# Reading a nanobody interface on a Fulvivirga sorting domain

An arginine sits in a loop of this target, with a phenylalanine right beside it, offering a charge and an oily surface in one small patch. The target is a T9SS type A sorting domain-containing protein from Fulvivirga kasyanovii, possibly just one domain of it, and the binder is a nanobody. All structures and binding effects here are computed estimates, untested by experiment.

Target sequence: KSGELSVFPNPTSGVLNIKQDGRFSRITIYNLMGQVVLAKDIVFQNEVVMLSFLQPGQYILELTGKSESVKLNIQKHR

Starting nanobody: QVQLQESGGGLVQAGGSLRVSCAASGRTVSDYNMAWFRQAPGKEREFLAAMLTSGIKVYGDSVRGRFTISRDYAKNSVDLQLDGLRPEDTAVYYCAAARGQFLTLLARGMDYWGQGTQVTVSS

The predicted pose of the binder on its target:
Amino acid sequence: KSGELSVFPNPTSGVLNIKQDGRFSRITIYNLMGQVVLAKDIVFQNEVVMLSFLQPGQYILELTGKSESVKLNIQKHR
Amino acid sequence: QVQLQESGGGLVQAGGSLRVSCAASGRTVSDYNMAWFRQAPGKEREFLAAMLTSGIKVYGDSVRGRFTISRDYAKNSVDLQLDGLRPEDTAVYYCAAARGQFLTLLARGMDYWGQGTQVTVSS
Repeated sequence: KSGELSVFPNPTSGVLNIKQDGRFSRITIYNLMGQVVLAKDIVFQNEVVMLSFLQPGQYILELTGKSESVKLNIQKHR
Repeated sequence: QVQLQESGGGLVQAGGSLRVSCAASGRTVSDYNMAWFRQAPGKEREFLAAMLTSGIKVYGDSVRGRFTISRDYAKNSVDLQLDGLRPEDTAVYYCAAARGQFLTLLARGMDYWGQGTQVTVSS
């Protein structure tokens, strides 16, 4: 309910849904070499991020808020 | 330093439920970002759920809607309710903790680990 973060589907074929309670305001996606491959400000509790341009593989999704951040592993297939 | 001890694992039939518990000693559980991972034979540890110090709950997609993380202040524990269990959920379930406001929910991002509790789901 309140105070949740979820990222789905994972693995994804190119669409990533991010549900959060408004505490995060920015996403950054890195490849395994640590290079930024996408960065975007978010303002809504439900964000849709298109990743179809990325090669299949593993990536790190970072969500950044005012005083905290969290990194999650995501898999892009296809 | 915090010490973590998991309990509540066991054998359960598919469709069943278990509650695994991670008791902390030496420190209060609310002082840490607490996370549950699992590891099946031959696989890497998989992130399941976390309770951040801010109270935010984070769920991995494979368990979203089936597992529920909570704190139990009386037991100084972070618990994971496992519902709708499937044979694919069979694994050792590990509790982990990390300090700080910048959390990496990967095994290498955790500072402290418990010994694990076995969950076995039979068909």

Numbering runs sequentially along each chain, with no antibody scheme. The nanobody's CDR2 meets that patch, target R23 and F24, and pairs backbone to backbone with target G3 and L5. CDR3 pairs with a second strand at target S69 and K71, while framework D61 and R64 lie against the target around F8.

Every edit is to the nanobody, and each variant is compared with the working design, the best one so far.

## The CDR3 and CDR2 contacts

What is the expected binding outcome of F102H with T104W? F102 only grazes target S69, and T104 rests against target K71.

Much improved binding is predicted, and both edits enter the working design. H102 hydrogen bonds to S69, while W104 covers target I60 and K71 and hydrogen bonds to target N73. Both rings combine a flat surface with polar nitrogen, which plausibly suits this partly polar strand, though their contributions cannot be separated.

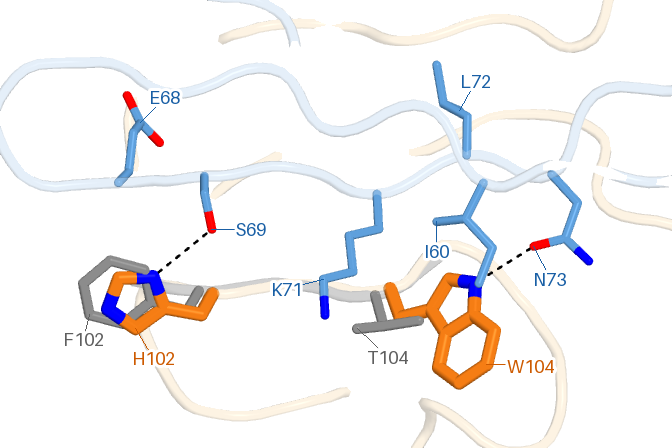
Close-up of T104W and F102H by target I60, S69, K71 and N73, with old side chains gray, new ones orange and target residues blue. The close-ups each come from a single predicted structure, whose polar contacts are dashed; some don't hold up in repeat predictions, and the text doesn't count them.

Is a variant with I56V and L105V predicted to gain or lose affinity? I56 touches target R23 and F24. L105 touches target V70 and L72 and shares a backbone hydrogen bond with K71.

It is expected to lose affinity. V56 keeps the same partners, but V105 no longer reaches V70, and binder S54 loses its backbone hydrogen bond to R23. The shorter side chains probably fill the interface less well.

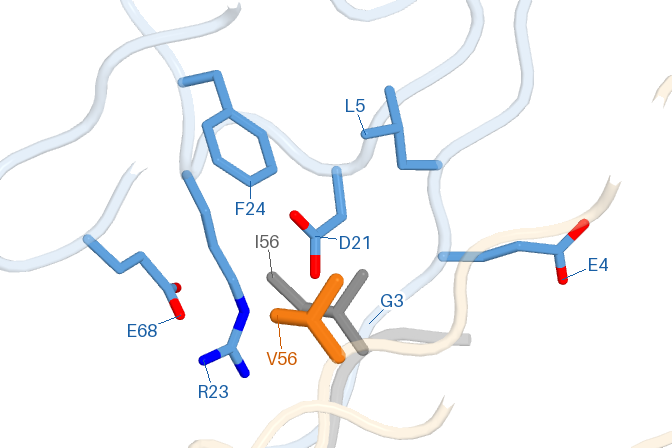
Close-up of I56V with target L5, R23 and F24.

Do H102F and W104F leave binding intact? H102 bonds to target S69, and W104 contacts target I60, K71 and N73.

No, predicted binding suffers badly. The model cannot place this variant reliably, so there are no new contacts to read. Phenylalanine side chains cannot make either hydrogen bond, and the smaller ring at 104 may also matter.

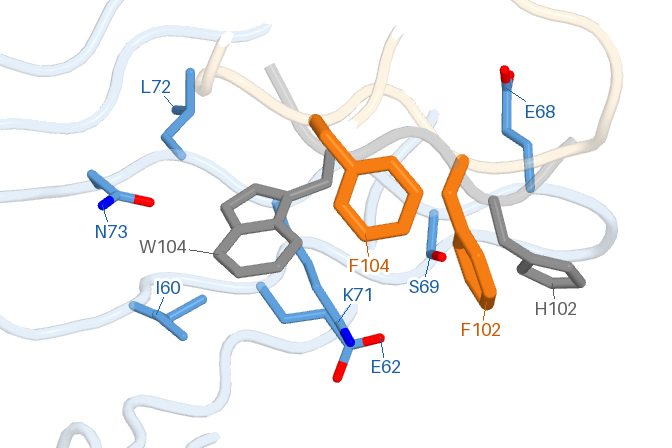
Close-up of W104F and H102F, overlaid on the earlier design's pose, with target I60, S69, K71 and N73.

## CDR2 beside the target's R23

What should we expect from I56L alone? The isoleucine lies against target R23 and F24.

Modeled binding improves, and L56 joins the working design. Leucine keeps those neighbors and adds target G3, E4 and L5. Binder S54 now bonds to R23 through its side chain instead of its backbone, and binder R64 reaches target S6. The two isomers differ in shape, so branching farther from the backbone seems to fit the space between strand and loop better.

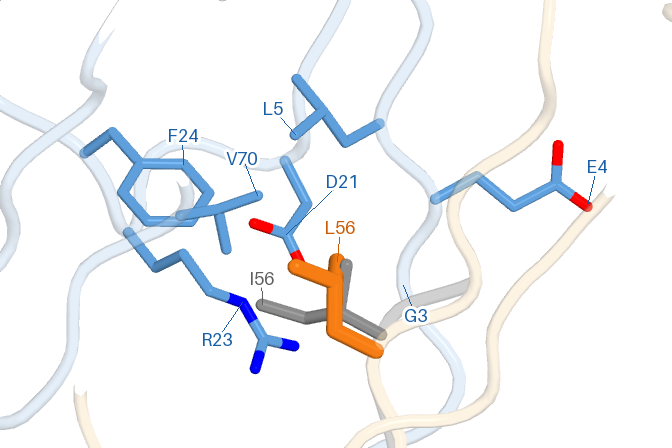
Close-up of I56L with target G3, E4, L5, R23 and F24.

Would S54Y raise or lower predicted affinity? The serine hydrogen bonds to both target R23 and target E68.

It is predicted to lower it sharply. Y54 leans on E68 but makes neither bond. Tyrosine also has a hydroxyl, but probably holds it too far out to bridge the two charged residues.

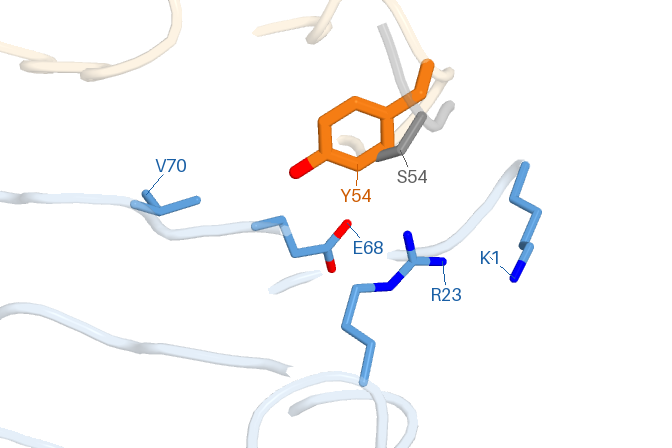
Close-up of S54Y with target R23 and E68.

## Along the paired strands

Does binding survive H102F with L105G? H102 bonds to target S69, while L105 covers target V70 and L72 and pairs with the K71 backbone.

No, the model predicts a large loss. F102 merely brushes K71, and G105 holds no stable contact. Binder W104 picks up target V7 and L72, but binder S54, D61 and Q101 each lose a hydrogen bond. Removing a polar contact and a hydrophobic anchor together appears to shift the whole pose.

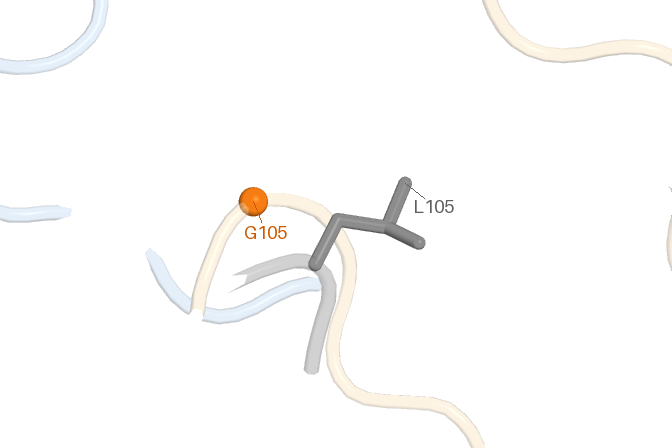
Close-up of L105G, with the earlier binder overlaid on the variant's pose and no target residues drawn.

What is the likely effect of L56G with Q101S? L56 sits among target G3, E4, L5, R23 and F24. Q101 touches target E68 and pairs with the S69 backbone.

Binding is predicted to be much weaker. S101 keeps those contacts and adds a hydrogen bond to the backbone of target S67, and binder L52 settles against target V70. G56, however, only skims target S2 and G3, so the vacated leucine site is the likelier cause.

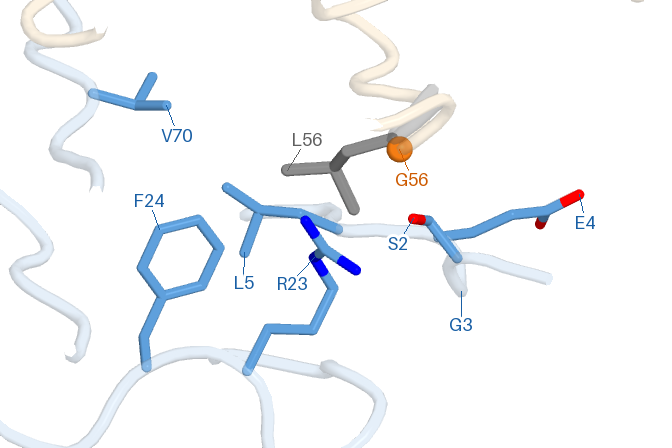
Close-up of L56G with target G3, E4, L5, R23 and F24.

Is affinity expected to rise or fall with G55E and L103F? G55 has faint contact with target S2 and G3, and L103 makes backbone hydrogen bonds with target S69 and K71.

It is expected to fall. Both new residues keep essentially the same contacts, which leaves the loss unexplained.

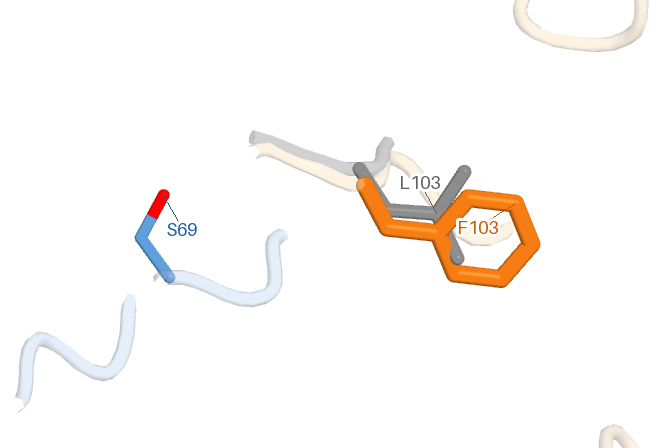
Close-up of L103F with target S69.

Do L105G and L106E preserve binding? L105 contacts target V70, K71 and L72, and L106 rests on target N73.

No, they are predicted to impair it. E106 hydrogen bonds to N73, but G105 only grazes that residue and gives up its former partners. Binder L103 now lies against target I60, K71 and L72, and binder residues 101 to 103 all lose their bonds to S69. This suggests that CDR3 slips without the leucine at 105.

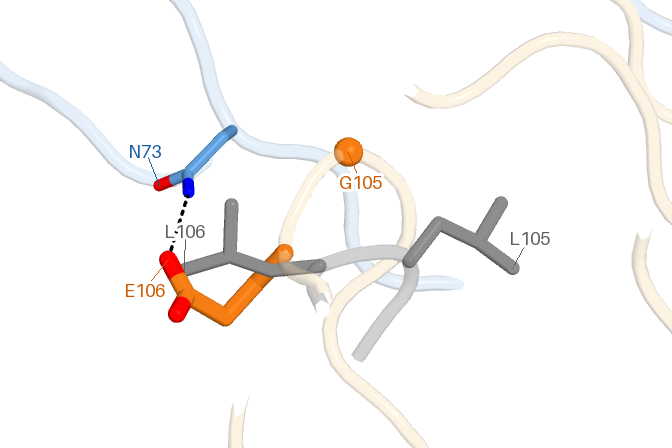
Close-up of L105G and L106E with target N73, the earlier binder overlaid on the variant's pose.

How are L52I and L56F expected to affect binding? L52 lightly touches target E68 and V70, while L56 fills the space between the target's G3 to L5 stretch and R23 and F24.

They are predicted to diminish it greatly, and no trustworthy complex emerges. A rigid ring may be too bulky at 56, though the new branching at 52 could also contribute.

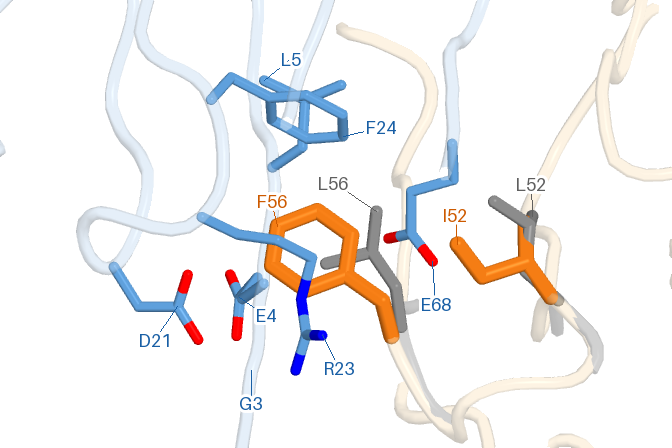
Close-up of L56F and L52I with target L5, R23, F24 and E68.

Will Y59R with W104R gain or lose modeled affinity? Y59 lies on target E4 and pairs with the L5 backbone. W104 contacts target I60, K71 and N73.

A loss is predicted. R59 keeps the pairing and forms a salt bridge with E4, but R104 touches only K71, and binder S54 lets go of target E68. The salt bridge apparently cannot offset these losses, and an arginine beside a lysine may add repulsion.

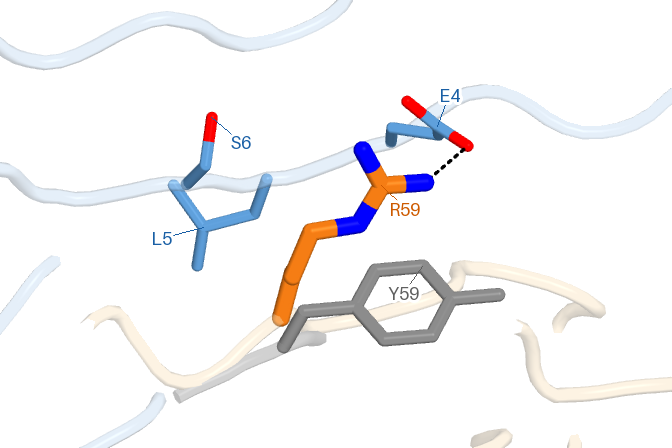
Close-up of Y59R with target E4, L5 and S6.

Does binding hold up under G55H and L103S? G55 just brushes target S2 and G3, and L103 pairs with the backbone of target S69 and K71.

No, it is modeled as far weaker. H55 makes only glancing contacts, now including target K1. S103 keeps its pairing and touches target V70, yet binder Q101 loses its backbone bond to S69 and W104 its bond to N73. Leucine may help hold CDR3 in shape, although the histidine's role cannot be excluded.

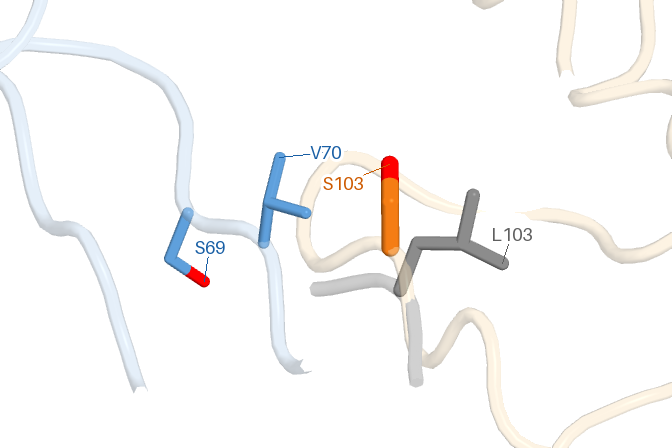
Close-up of L103S with target S69 and V70.

What outcome is expected for S54D with Y59W? S54 bridges target R23 and E68, while Y59 touches target E4 and pairs with L5.

A steep drop in computed binding. D54 forms a salt bridge with R23 but also sits close to the negative E68. W59 keeps its backbone bond and trades E4 for target S6, which binder R64 no longer reaches. A charge at 54 likely repels one neighbor while attracting the other, and the larger ring at 59 may add to the cost.

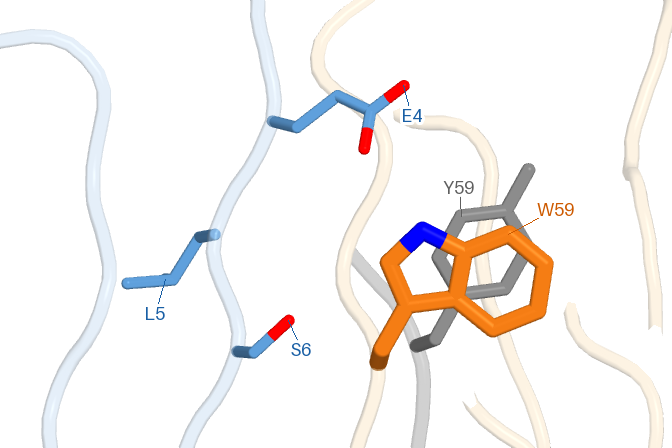
Close-up of Y59W with target E4, L5 and S6.

## CDR2 and the target's N-terminus

Are G55K and L106V expected to strengthen or weaken binding? G55 has only slight contact with target S2 and G3, and L106 touches target N73.

They are predicted to strengthen it, so the working design takes both. K55 lies along target K1 and S2, V106 still touches N73, and binder S54 regains its backbone bond to R23 while keeping its side-chain bonds. With no salt bridge in view, any benefit from lysine probably comes from the surface of its long chain. Valine may contribute too.

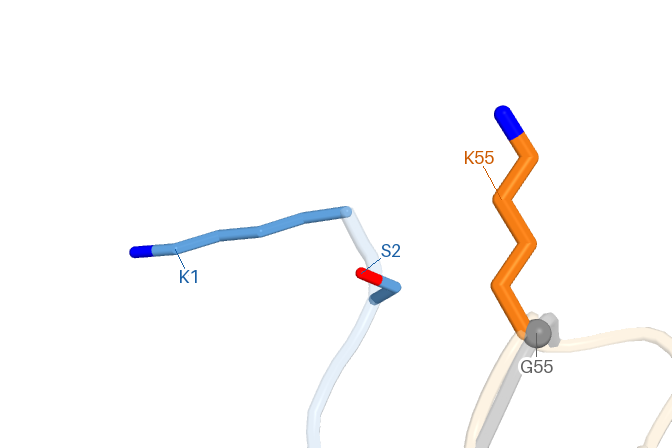
Close-up of G55K with target K1 and S2.

Do S54A and K55R leave binding intact? S54 hydrogen bonds to target R23 and E68, and K55 rests against target K1 and S2.

No, a large loss is predicted. A54 retains only the backbone bond to R23, and R55 swaps the lysine's contacts for a backbone bond with target G3. The missing hydroxyl is a plausible cause, in keeping with the other edits at 54, but the arginine may share responsibility.

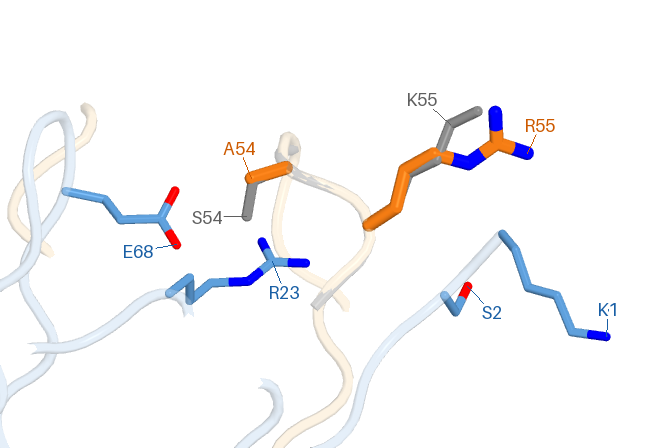
Close-up of K55R and S54A with target K1, S2, R23 and E68.

What is the expected result of L56I with V58P? L56 touches target G3, E4, L5, R23 and F24, and V58 touches target L5.

Much poorer binding is expected. I56 reaches only R23 and F24, binder S54 loses its side-chain bond to R23, and binder K55 leaves target S2. P58 still touches L5. Isoleucine was already predicted to trail leucine here, and proline may further strain the paired strand.

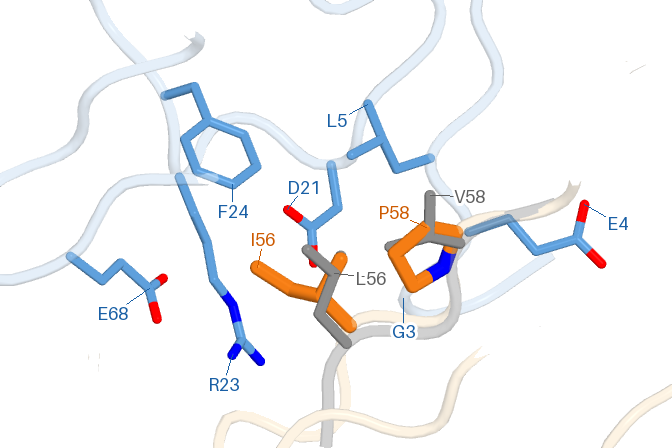
Close-up of L56I and V58P with target L5, R23 and F24.

## What this target wants

The best design carries G55K, I56L, F102H, T104W and L106V. It is predicted to bind far better than the start, with a confidently modeled interface.

Final nanobody: QVQLQESGGGLVQAGGSLRVSCAASGRTVSDYNMAWFRQAPGKEREFLAAMLTSKLKVYGDSVRGRFTISRDYAKNSVDLQLDGLRPEDTAVYYCAAARGQHLWLVARGMDYWGQGTQVTVSS

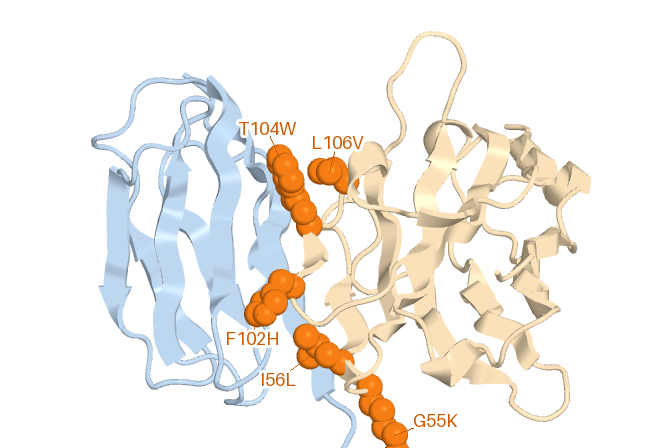
The whole final complex, with the target pale blue, the binder pale orange and side chains that differ from the start as orange spheres.

The predictions favor a binder that pairs with two target strands, using K57 and Y59 on one and Q101, L103 and L105 on the other, with framework D61 and R64 alongside target F8.

In CDR2, they favor a small, neutral hydroxyl at 54 between target R23 and E68, and leucine at 56 beside target L5 and F24. These are the clearest preferences, since each was tested by a lone edit. Lysine at 55, against the target's N-terminus, is supported only together with valine at 106.

In CDR3, they favor rings that can hydrogen bond: histidine at 102 for target S69, and tryptophan at 104 for target I60, K71 and N73. Leucine at 105 covers target V70 and L72, and leucine remains the preferred residue at 103.

The modeled losses argue against bulk or negative charge at 54, shrinking or enlarging 56, shortening 105, and proline at 58, though most of that evidence comes from paired edits. They also caution against adding a salt bridge or hydrogen bond at the expense of existing packing and strand pairing.